# Substitutions in a nanobody paratope against the co-chaperonin GroES

The chosen face of GroES poses a mixed chemical problem. Its strands present small greasy side chains, which reward close, dry packing, but a glutamate sits among them and lysines lie around the edge. A binder has to bury the greasy part while giving the charge a partner. The target is the co-chaperonin GroES, the lid of the GroEL folding chamber. The binder is a nanobody, a single antibody domain that reaches its target mainly through three loops, CDR1 to CDR3.

Every structure and every outcome below is computed, not measured, and whether any of these designs really binds is unknown.

Target sequence: MNIKPLADRVLILPAPAEEKTIGGIIIPDTAKEKPLKGEVVAVGHGTKDEEMVLKVGDTVLYGKYAGTELEVEGTKYLIMRQSDVLAILG

Starting nanobody: EVQLVESGGGLVQPGGSLRLSCAASGRTDDVLRVGWFRQAPGKGRELVASIGIRSGIAYYPDSVEGRFTISRDNAKRMVYLQMNSLRAEDTAVYYCAASRPAIPTAEYDYWGQGTQVTVSS

Structure prediction before any mutation:
């Protein structure tokens, strides 16, 4: 089954909760809202007012309450607007 | 035009560990994610882990309960599945599969031949 986001929406595969070891930095949970990481796995075509700049394969940060969860064949995704994505990593 | 070859399967006792390998060849530039699936006799294929080749982001269904770890080595064009604390119900043929980014899909287009994992006393 294929999911094709409409307009300025993107389909995100959420990363698992991340805890970095001695080689990384554990981000303390002292901030009021901790952003989450995911992979863009599908993108819409954009709109006249919102050009699609996210690309399939991008690693992104998004807000904890962004998007709508959906499950397809045992895999949990989020669908959200591009504007709900905070940043592209790497 | 992507070929996948699994290895590392075998017979192991309950509680044991195995590391499966998936060697990719051909035109791998298009690969978005690589997944490991398993199929027990008389059952459908079940995803057990996947990893984004560019992103490094792993996904695990709840059913594996943290016992499996997927990793990649892009320089060697390899994807690995480390399986720990194996149980009899993990007995299956394990397949490596690859998906492409051009069409938004959860479908995997390329499949290996499979490697048997048997967990038995």
């Amino acid at each position: 089954m294929n999911i094709k986001p409409l307009a300025d929406r993107v389909l995100i595969l959420p990363a698992p909760a991340e805890e970095k070891t001695i080689g990384g930095i554990i981000i303390p949970d002292t901030a009021k809202e901790k952003p989450l990481k995911g992979e863009v796995v599908a993108v819409g075509h954009g709109t006249k007012d919102e050009e699609m700049v996210l690309k399939v394969g991008d690693t992104v940060l998004y807000g904890k309450y962004a998007g709508t969860e959906l499950e397809v064949e045992g895999t949990k995704y989020l669908i959200m607007r591009q504007s709900d994505v905070l940043a592209i990593l790497g | 035009e992507v070929q996948l070859v699994e290895s590392g399967g075998g017979l192991v006792q309950p509680g044991g560990s195995l590391r499966l390998s998936c060697a990719a060849s051909g035109r791998t530039d298009d690969v978005l994610r690589v997944g490991w699936f398993r199929q027990a006799p008389g059952k459908g294929r079940e995803l057990v882990a996947s990893i984004g080749i560019r992103s490094g982001i792993a996904y695990y269904p709840d059913s594996v309960e943290g016992r499996f770890t997927i990793s990649r080595d892009n320089a060697k064009r390899m994807v690995y599945l480390q399986m720990n604390s194996l149980r009899a119900e993990d007995t299956a043929v394990y397949y490596c599969a690859a998906s492409r980014p051009a069409i938004p899909t959860a479908e995997y287009d390329y499949w290996g031949q499979g490697t048997q994992v048997t967990v038995s006393s």

Numbering is sequential along each chain. In the starting model, binder Arg33 (CDR1) forms a salt bridge with target Glu39, and binder Ser55 (CDR2) hydrogen-bonds to the same glutamate. Binder Ile57 (CDR2) lies against target Ala15, Lys37, Gly38 and Glu39. Each mutant is compared with the running best, which at first is this starting design.

## L32V + Y59H + I103Q + P104V

This mutant changes one CDR1 residue, one CDR2 residue and two CDR3 residues. Leu32 packs against target Val56. Tyr59 packs on Leu13 and Thr75 and hydrogen-bonds to the backbone of Gly74 and Lys76. Ile103 has no steady contact, and Pro104 touches Lys4.

The interaction between the target and this variant is predicted to benefit, and it becomes the running best. Val32 keeps Val56, and His59 keeps only Thr75. Gln103 now packs on Lys4 and Val104 on Asn2, while a salt bridge from binder Asp62 to target Lys76 disappears. The contacts do not explain the gain, and the four changes cannot be separated.

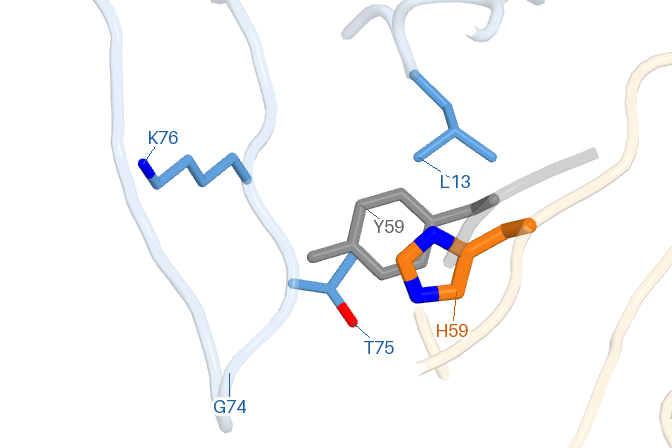
Close-up of Y59H with target residues Leu13, Gly74, Thr75 and Lys76; the old side chain is gray, the new one orange and the target's residues blue. In every panel, a dashed line is a polar contact in that particular model; only those that persist from model to model count as bonds in the text.

## G52D

Gly52 sits in CDR2 and only grazes target Glu39. The change gives it a short, acidic side chain.

The G52D variant has been scored against the running best, and its predicted binding is judged far worse. The running best stands. The model does not settle on a reliable placement, so no new contacts can be read. A likely reason is that a side chain, here an acidic one, is forced into a tight space beside an acidic residue.

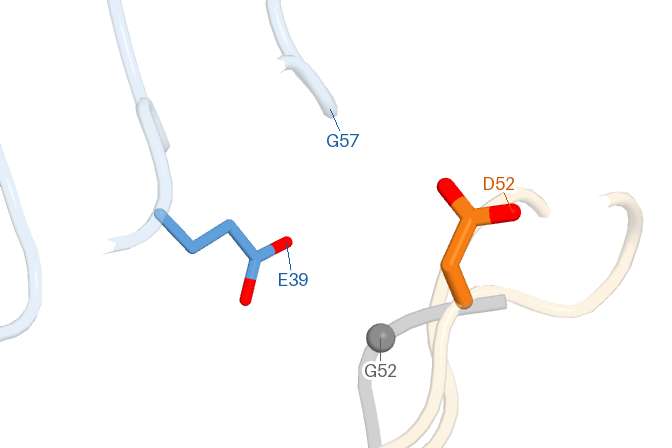
Close-up of G52D with target residues Glu39 and Gly57.

## R33E

Arg33, in CDR1, packs on target Glu39 and forms a salt bridge with it. The change reverses the binder's charge.

Here is the call for R33E: predicted binding is sharply down, and the change is dropped. The binding mode is no longer predicted with confidence. The probable cause is repulsion, since two negative side chains now face each other where opposite charges had paired.

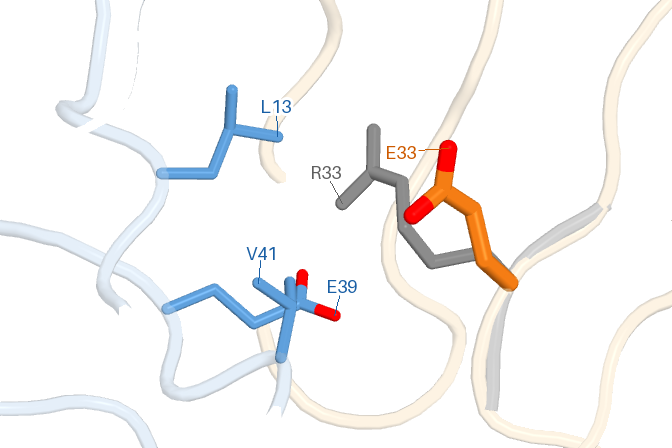
Close-up of R33E, laid onto the earlier design's pose, with target residues Leu13, Glu39 and Val41.

## R33S

The same arginine, with the same salt bridge to target Glu39, is now replaced by a small, neutral serine.

Effect on affinity, R33S: strongly detrimental, by prediction. The running best is unchanged. Again the model offers no dependable arrangement. Serine brings no repulsion, so the loss of the positive charge and of arginine's reach is probably enough to do the damage.

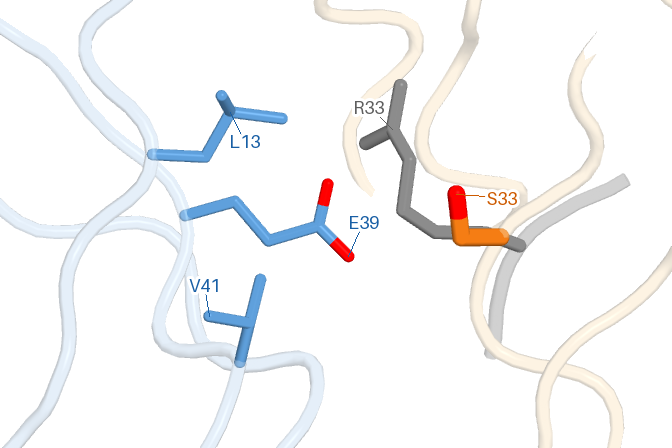
Close-up of R33S with target residues Leu13, Glu39 and Val41.

## S55Y

Ser55, in CDR2, hydrogen-bonds to target Glu39 and packs on it. The change puts a large aromatic ring in place of this small polar side chain.

The interaction between the target and the S55Y variant is predicted to suffer badly, and the change is not kept. No trustworthy pose emerges. Tyrosine still carries a hydroxyl, so size is the more likely problem: the ring probably does not fit where serine sits close to the glutamate.

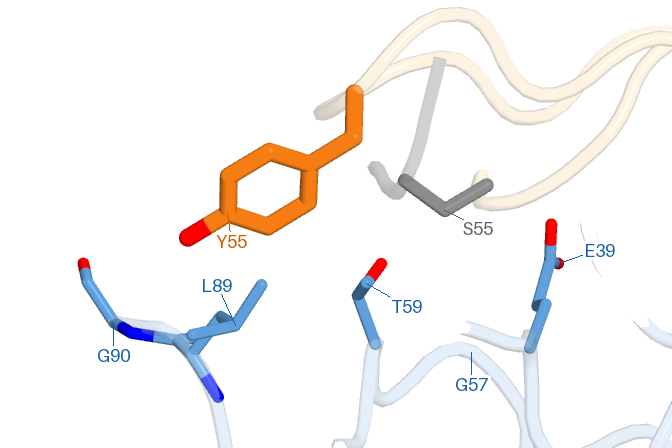
Close-up of S55Y with target residues Glu39, Gly57, Thr59, Leu89 and Gly90.

## P101N

Pro101, in CDR3, packs on target Val56. The change exchanges a rigid, greasy residue for a polar one.

The P101N variant has been scored against the running best, and its predicted binding is judged far better. It becomes the new running best. The pose shifts: Asn101 hydrogen-bonds to target Asn2, Ala102 packs on Val41, and Gln103 packs on and hydrogen-bonds to Asn2. Val32 leaves Val56, and Arg33 keeps its salt bridge with Glu39 but not its packing. The likely benefit is that a polar side chain suits polar Asn2, in a pose that also brings neighboring CDR3 residues into contact.

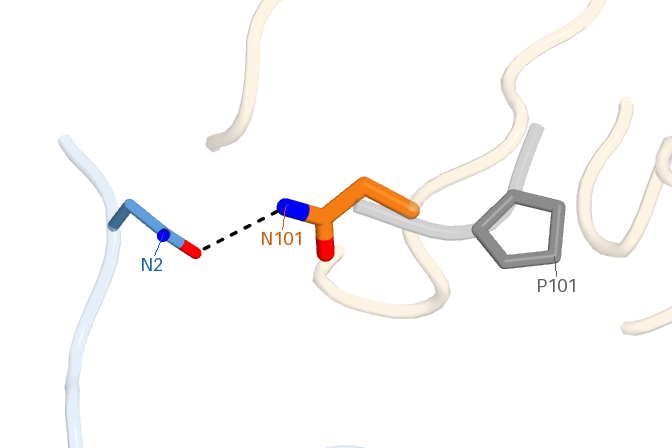
Close-up of P101N, with the old binder laid onto the new pose, and target residue Asn2.

## I57A + Q103R

Ile57 (CDR2) packs on target Ala15, Gly38 and Glu39. Gln103 (CDR3) now packs on Asn2, Ile3, Leu11 and Val41, and its side chain hydrogen-bonds to Asn2 and to the backbone of Ile3. The mutant shortens the first and makes the second longer and charged.

Here is the call for I57A + Q103R: predicted binding is far down, and the running best stays. No reliable interface is modelled. Lost greasy bulk at 57 and a charge placed among greasy residues at 103 are both plausible causes, and this mutant cannot divide the blame.

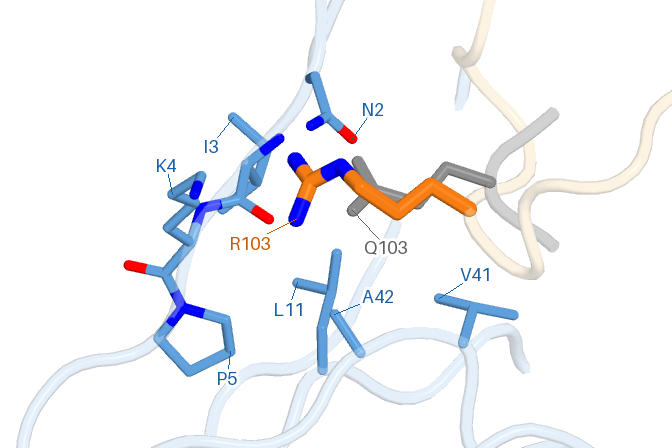
Close-up of Q103R, laid onto the earlier design's pose, with target residues Asn2, Ile3, Lys4, Pro5, Leu11, Val41 and Ala42.

## I57Y

Ile57, with its contacts to target Ala15, Gly38 and Glu39, is changed alone to tyrosine.

Effect on affinity, I57Y: detrimental, by prediction, though less severely than in the preceding mutant. The change is set aside. Tyr57 packs on Ala15, Pro16, Gly38 and Thr59 but gives up Glu39, and the salt bridge between binder Arg54 and target Asp58 is lost. The larger, more polar ring is still accommodated, but probably at the expense of its surroundings.

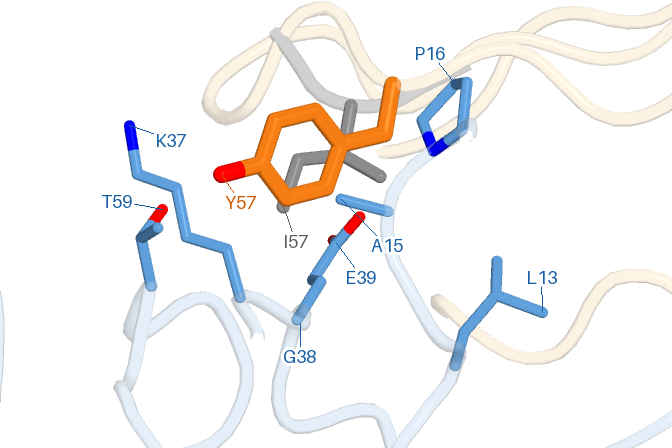
Close-up of I57Y with target residues Leu13, Ala15, Pro16, Lys37, Gly38, Glu39 and Thr59.

## S55D + A58L

Ser55 still hydrogen-bonds to and packs on target Glu39. Ala58, also in CDR2, lightly brushes Pro16. The mutant makes the first acidic and the second larger and greasier.

The interaction between the target and the S55D + A58L variant is predicted to suffer heavily, and the running best is retained. The model finds no convincing pose. Aspartate beside Glu39 should repel, but the effect of A58L is not isolated here.

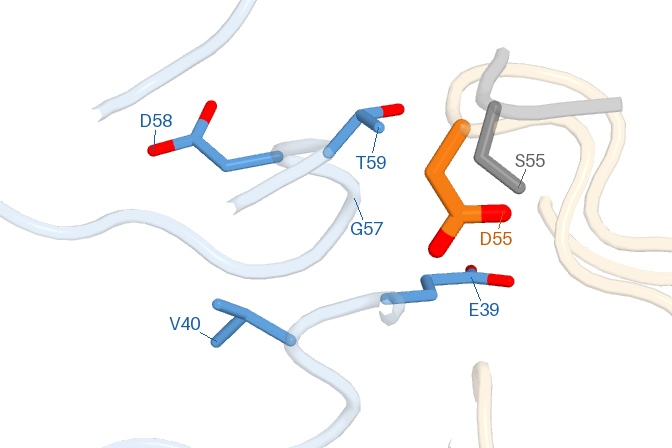
Close-up of S55D, laid onto the earlier design's pose, with target residues Glu39, Val40, Gly57, Asp58 and Thr59.

## A58F

Ala58, which barely meets target Pro16, is changed alone to a large aromatic residue.

The A58F variant has been scored against the running best, and its predicted binding is judged worse. It is not carried forward. Phe58 does pack on Pro16, and Ile57 gains Leu13, but binder Thr105 in CDR3 loses its packing on Tyr77. The added local contact may come at the cost of fit elsewhere, although the contacts alone do not settle the matter.

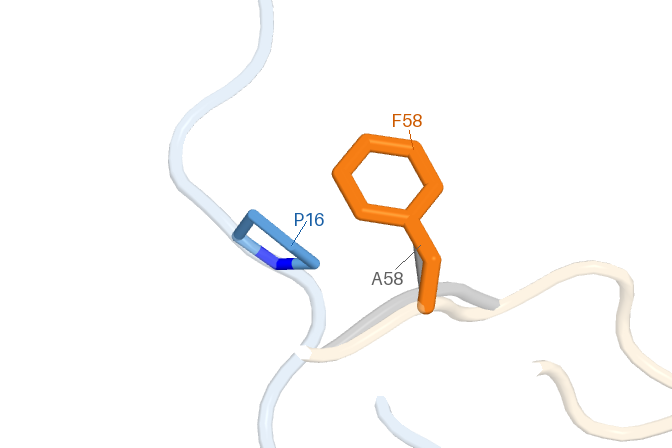
Close-up of A58F with target residue Pro16.

## I57W + H59Q + Q103H + T105W

Four contact residues change together. Ile57 packs on target Ala15, Gly38 and Glu39, and His59 packs on and hydrogen-bonds to Thr75. Gln103 holds Asn2, Ile3, Leu11 and Val41. Thr105 bonds to Met1 and Tyr77 through both backbone and side chain, and packs on Val72 and Tyr77.

Here is the call for this quadruple mutant: predicted binding is far down, and the running best remains. The pose shifts. Trp57 gains Lys37 and Thr59, Gln59 moves to Leu13, and His103 moves to Val43 and His45. Trp105 packs on Ile3, Leu11, Val41 and Tyr77. Asn101 loses Asn2, Ala102 loses Val41, and Val104 loses Leu13. The large rings find contacts but probably displace the previous CDR3 arrangement; no single change can be held responsible.

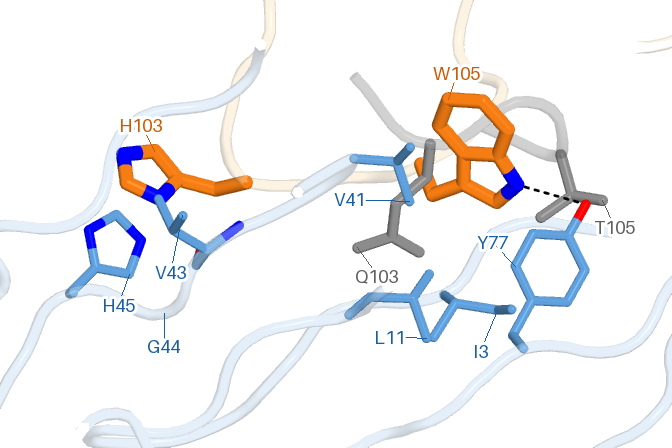
Close-up of T105W and Q103H, with the old binder laid onto the new pose, and target residues Ile3, Leu11, Val41, Val43, Gly44, His45 and Tyr77.

## I57K

Ile57, still packed on target Ala15, Gly38 and Glu39, becomes a long, positively charged lysine.

Effect on affinity, I57K: strongly detrimental, by prediction. The change is discarded, and no firm pose is modelled. Burying a charge against a partly greasy patch is likely costly, even with Glu39 nearby.

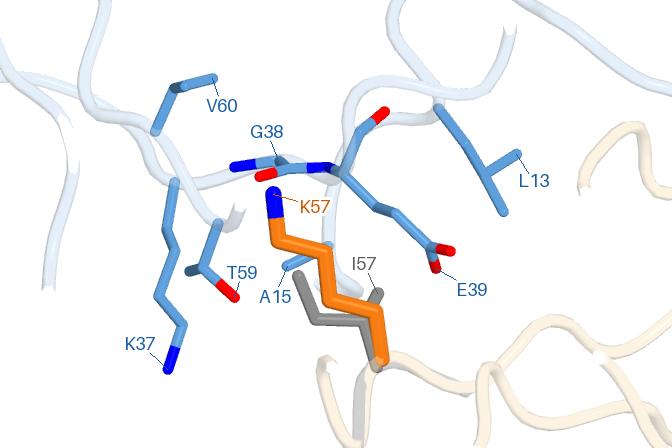
Close-up of I57K, laid onto the earlier design's pose, with target residues Leu13, Ala15, Lys37, Gly38, Glu39, Thr59 and Val60.

## R33K + I57H

Arg33 holds its salt bridge with target Glu39, and Ile57 its packing on Ala15, Gly38 and Glu39. The mutant keeps a positive charge at 33 but puts a polar ring at 57.

The interaction between the target and the R33K + I57H variant is predicted to suffer greatly, so the running best holds. No pose is given with confidence. Loss of the greasy side chain at 57 may contribute, but whether lysine alone could replace Arg33 remains open.

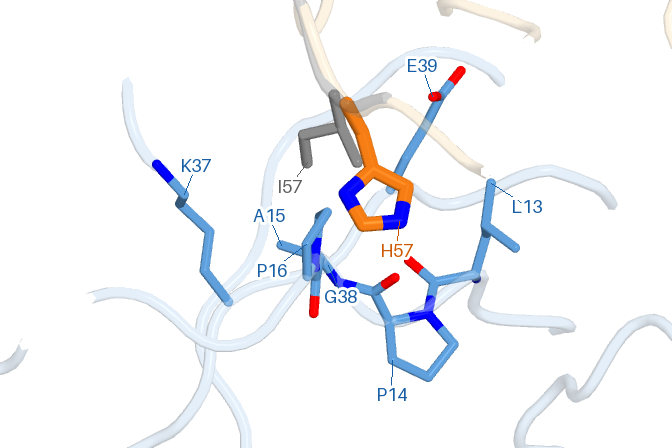
Close-up of I57H, laid onto the earlier design's pose, with target residues Leu13, Pro14, Ala15, Pro16, Lys37, Gly38 and Glu39.

## G52R

Gly52, which barely meets target Glu39, now receives a long, positively charged side chain.

The G52R variant has been scored against the running best, and its predicted binding is judged far worse. Nothing is carried forward, and the placement is unreliable. Because arginine's charge should attract Glu39, bulk is the likelier fault.

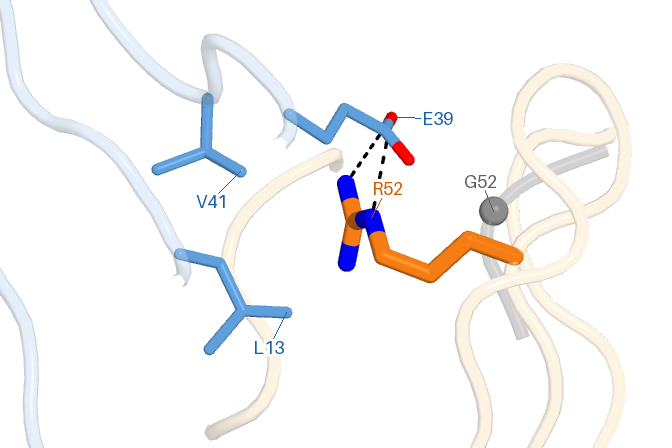
Close-up of G52R with target residues Leu13, Glu39 and Val41.

## R33H + A102R

Arg33 pairs with target Glu39, while small Ala102 in CDR3 packs on Val41. The mutant weakens the charge at the first position and adds a large charged chain at the second.

Here is the call for R33H + A102R: predicted binding is sharply down, and the running best is kept. No dependable contacts can be read. A weakened pairing with Glu39 and a charge against greasy Val41 could each contribute.

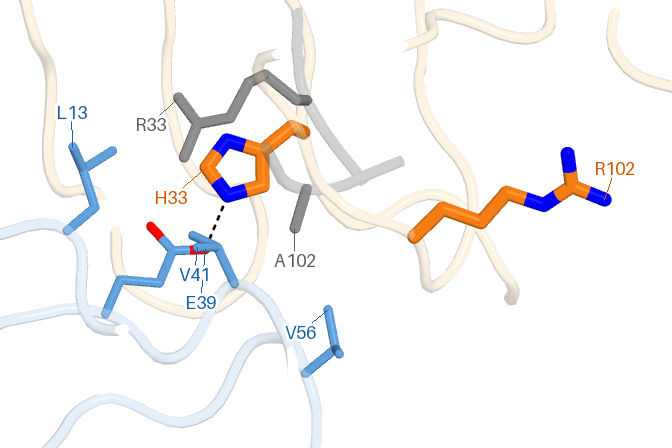
Close-up of R33H and A102R with target residues Leu13, Glu39, Val41 and Val56.

## G52E + T105V

Gly52 grazes target Glu39. Thr105 bonds to Met1 and Tyr77 and packs on Val72 and Tyr77. The mutant adds an acid at 52 and removes the hydroxyl at 105.

Effect on affinity, G52E + T105V: strongly detrimental, by prediction. The running best is untouched, and no sound pose results. Glutamate brings both bulk and a repelling charge near Glu39, while valine cannot make threonine's side-chain hydrogen bonds; the two effects are not separated.

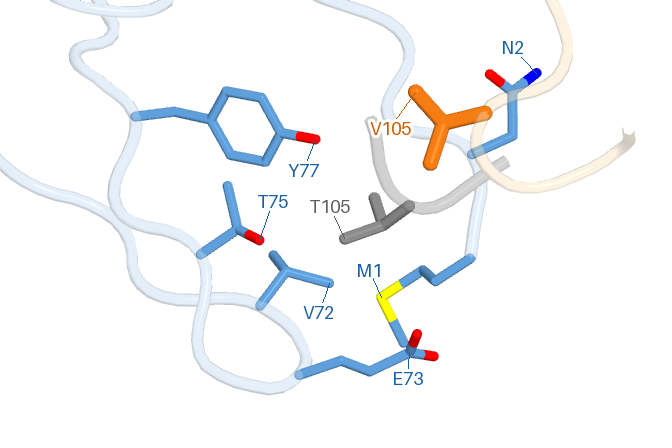
Close-up of T105V, laid onto the earlier design's pose, with target residues Met1, Asn2, Val72, Glu73, Thr75 and Tyr77.

## G52Y + R54K + A102S + T105N

Gly52 grazes target Glu39, and Arg54 (CDR2) packs on Gly57 and forms a salt bridge with Asp58. Ala102 packs on Val41, and Thr105 holds Met1, Val72 and Tyr77. All four change.

The interaction between the target and this variant is predicted to suffer severely, and none of its changes is adopted. The model reaches no confident arrangement. The large ring at 52 is a plausible cause, but the mutant does not isolate it.

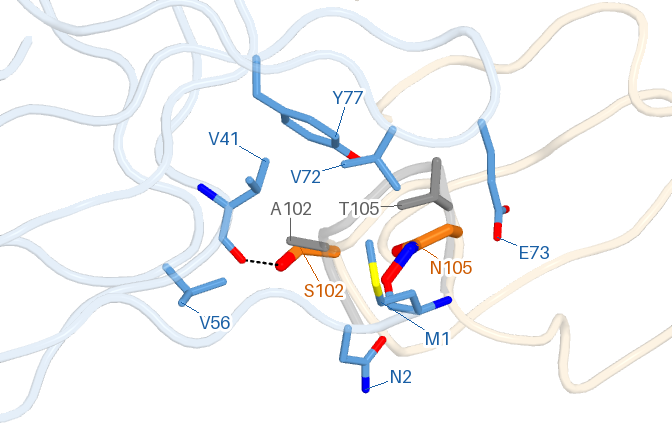
Close-up of T105N and A102S with target residues Met1, Asn2, Val41, Val56, Val72, Glu73 and Tyr77.

## V32L + T105N

Val32 (CDR1) has no steady contact in the running best. Thr105 bonds to target Met1 and Tyr77 and packs on Val72 and Tyr77. The mutant restores the original leucine at 32 and places asparagine at 105.

The V32L + T105N variant has been scored against the running best, and its predicted binding is judged better. It becomes the new running best. Leu32 lightly touches Glu39 and Val56. Asn105 keeps the backbone pairing with Met1, gives up its contacts with Val72 and Tyr77, packs on Glu73 and hydrogen-bonds to Thr75. His59 also regains Leu13. Polar asparagine plausibly suits this polar edge, but the credit cannot be assigned to either change.

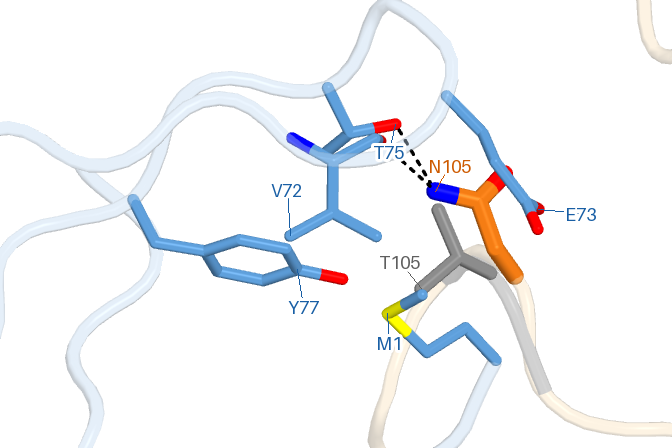
Close-up of T105N with target residues Met1, Val72, Glu73, Thr75 and Tyr77.

## The overall best design

The last mutant is the overall best, and its predicted binding is far better than that of the starting design. It differs from the start by Y59H, P101N, I103Q, P104V and T105N.

Final nanobody: EVQLVESGGGLVQPGGSLRLSCAASGRTDDVLRVGWFRQAPGKGRELVASIGIRSGIAHYPDSVEGRFTISRDNAKRMVYLQMNSLRAEDTAVYYCAASRNAQVNAEYDYWGQGTQVTVSS

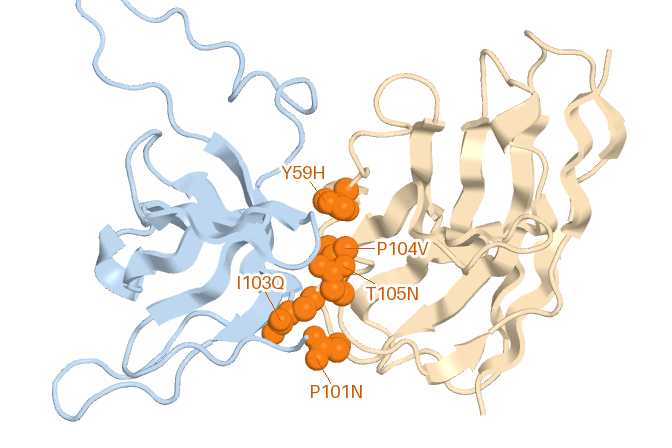
The whole final complex, with the target pale blue, the binder pale orange and the side chains that differ from the start shown as orange spheres.

## What this target wants from a binder

The predictions favor a positive side chain at binder position 33 to pair with target Glu39. Arginine is the best choice seen; serine and glutamate fail alone, whereas lysine and histidine are tested only alongside other changes. Position 55 favors small, neutral serine against the same glutamate: tyrosine fails alone, and aspartate fails in company. Position 52 favors glycine, since every side chain tried there accompanies a large predicted loss, two of them as single changes.

Position 57 favors a mid-sized greasy residue against Ala15 and Gly38. Tyrosine is tolerated poorly and lysine worse, while alanine, histidine and tryptophan fail only in combinations. At neighboring position 58, small alanine is preferred to phenylalanine.

In CDR3, the clearest lesson is asparagine at 101, a single change with a large predicted gain and a hydrogen bond to target Asn2. Glutamine at 103 combines polar contacts to Asn2 and Ile3 with packing on Leu11 and Val41, and small Ala102 also meets Val41. Asparagine at 105 appears in both a failed and a successful combination, so its support is weaker. Overall, the predictions favor compact greasy contacts, a positive partner for Glu39 and neutral polar groups near the target's first residues. They advise against bulk at 52 and 55, and against acidic groups facing Glu39.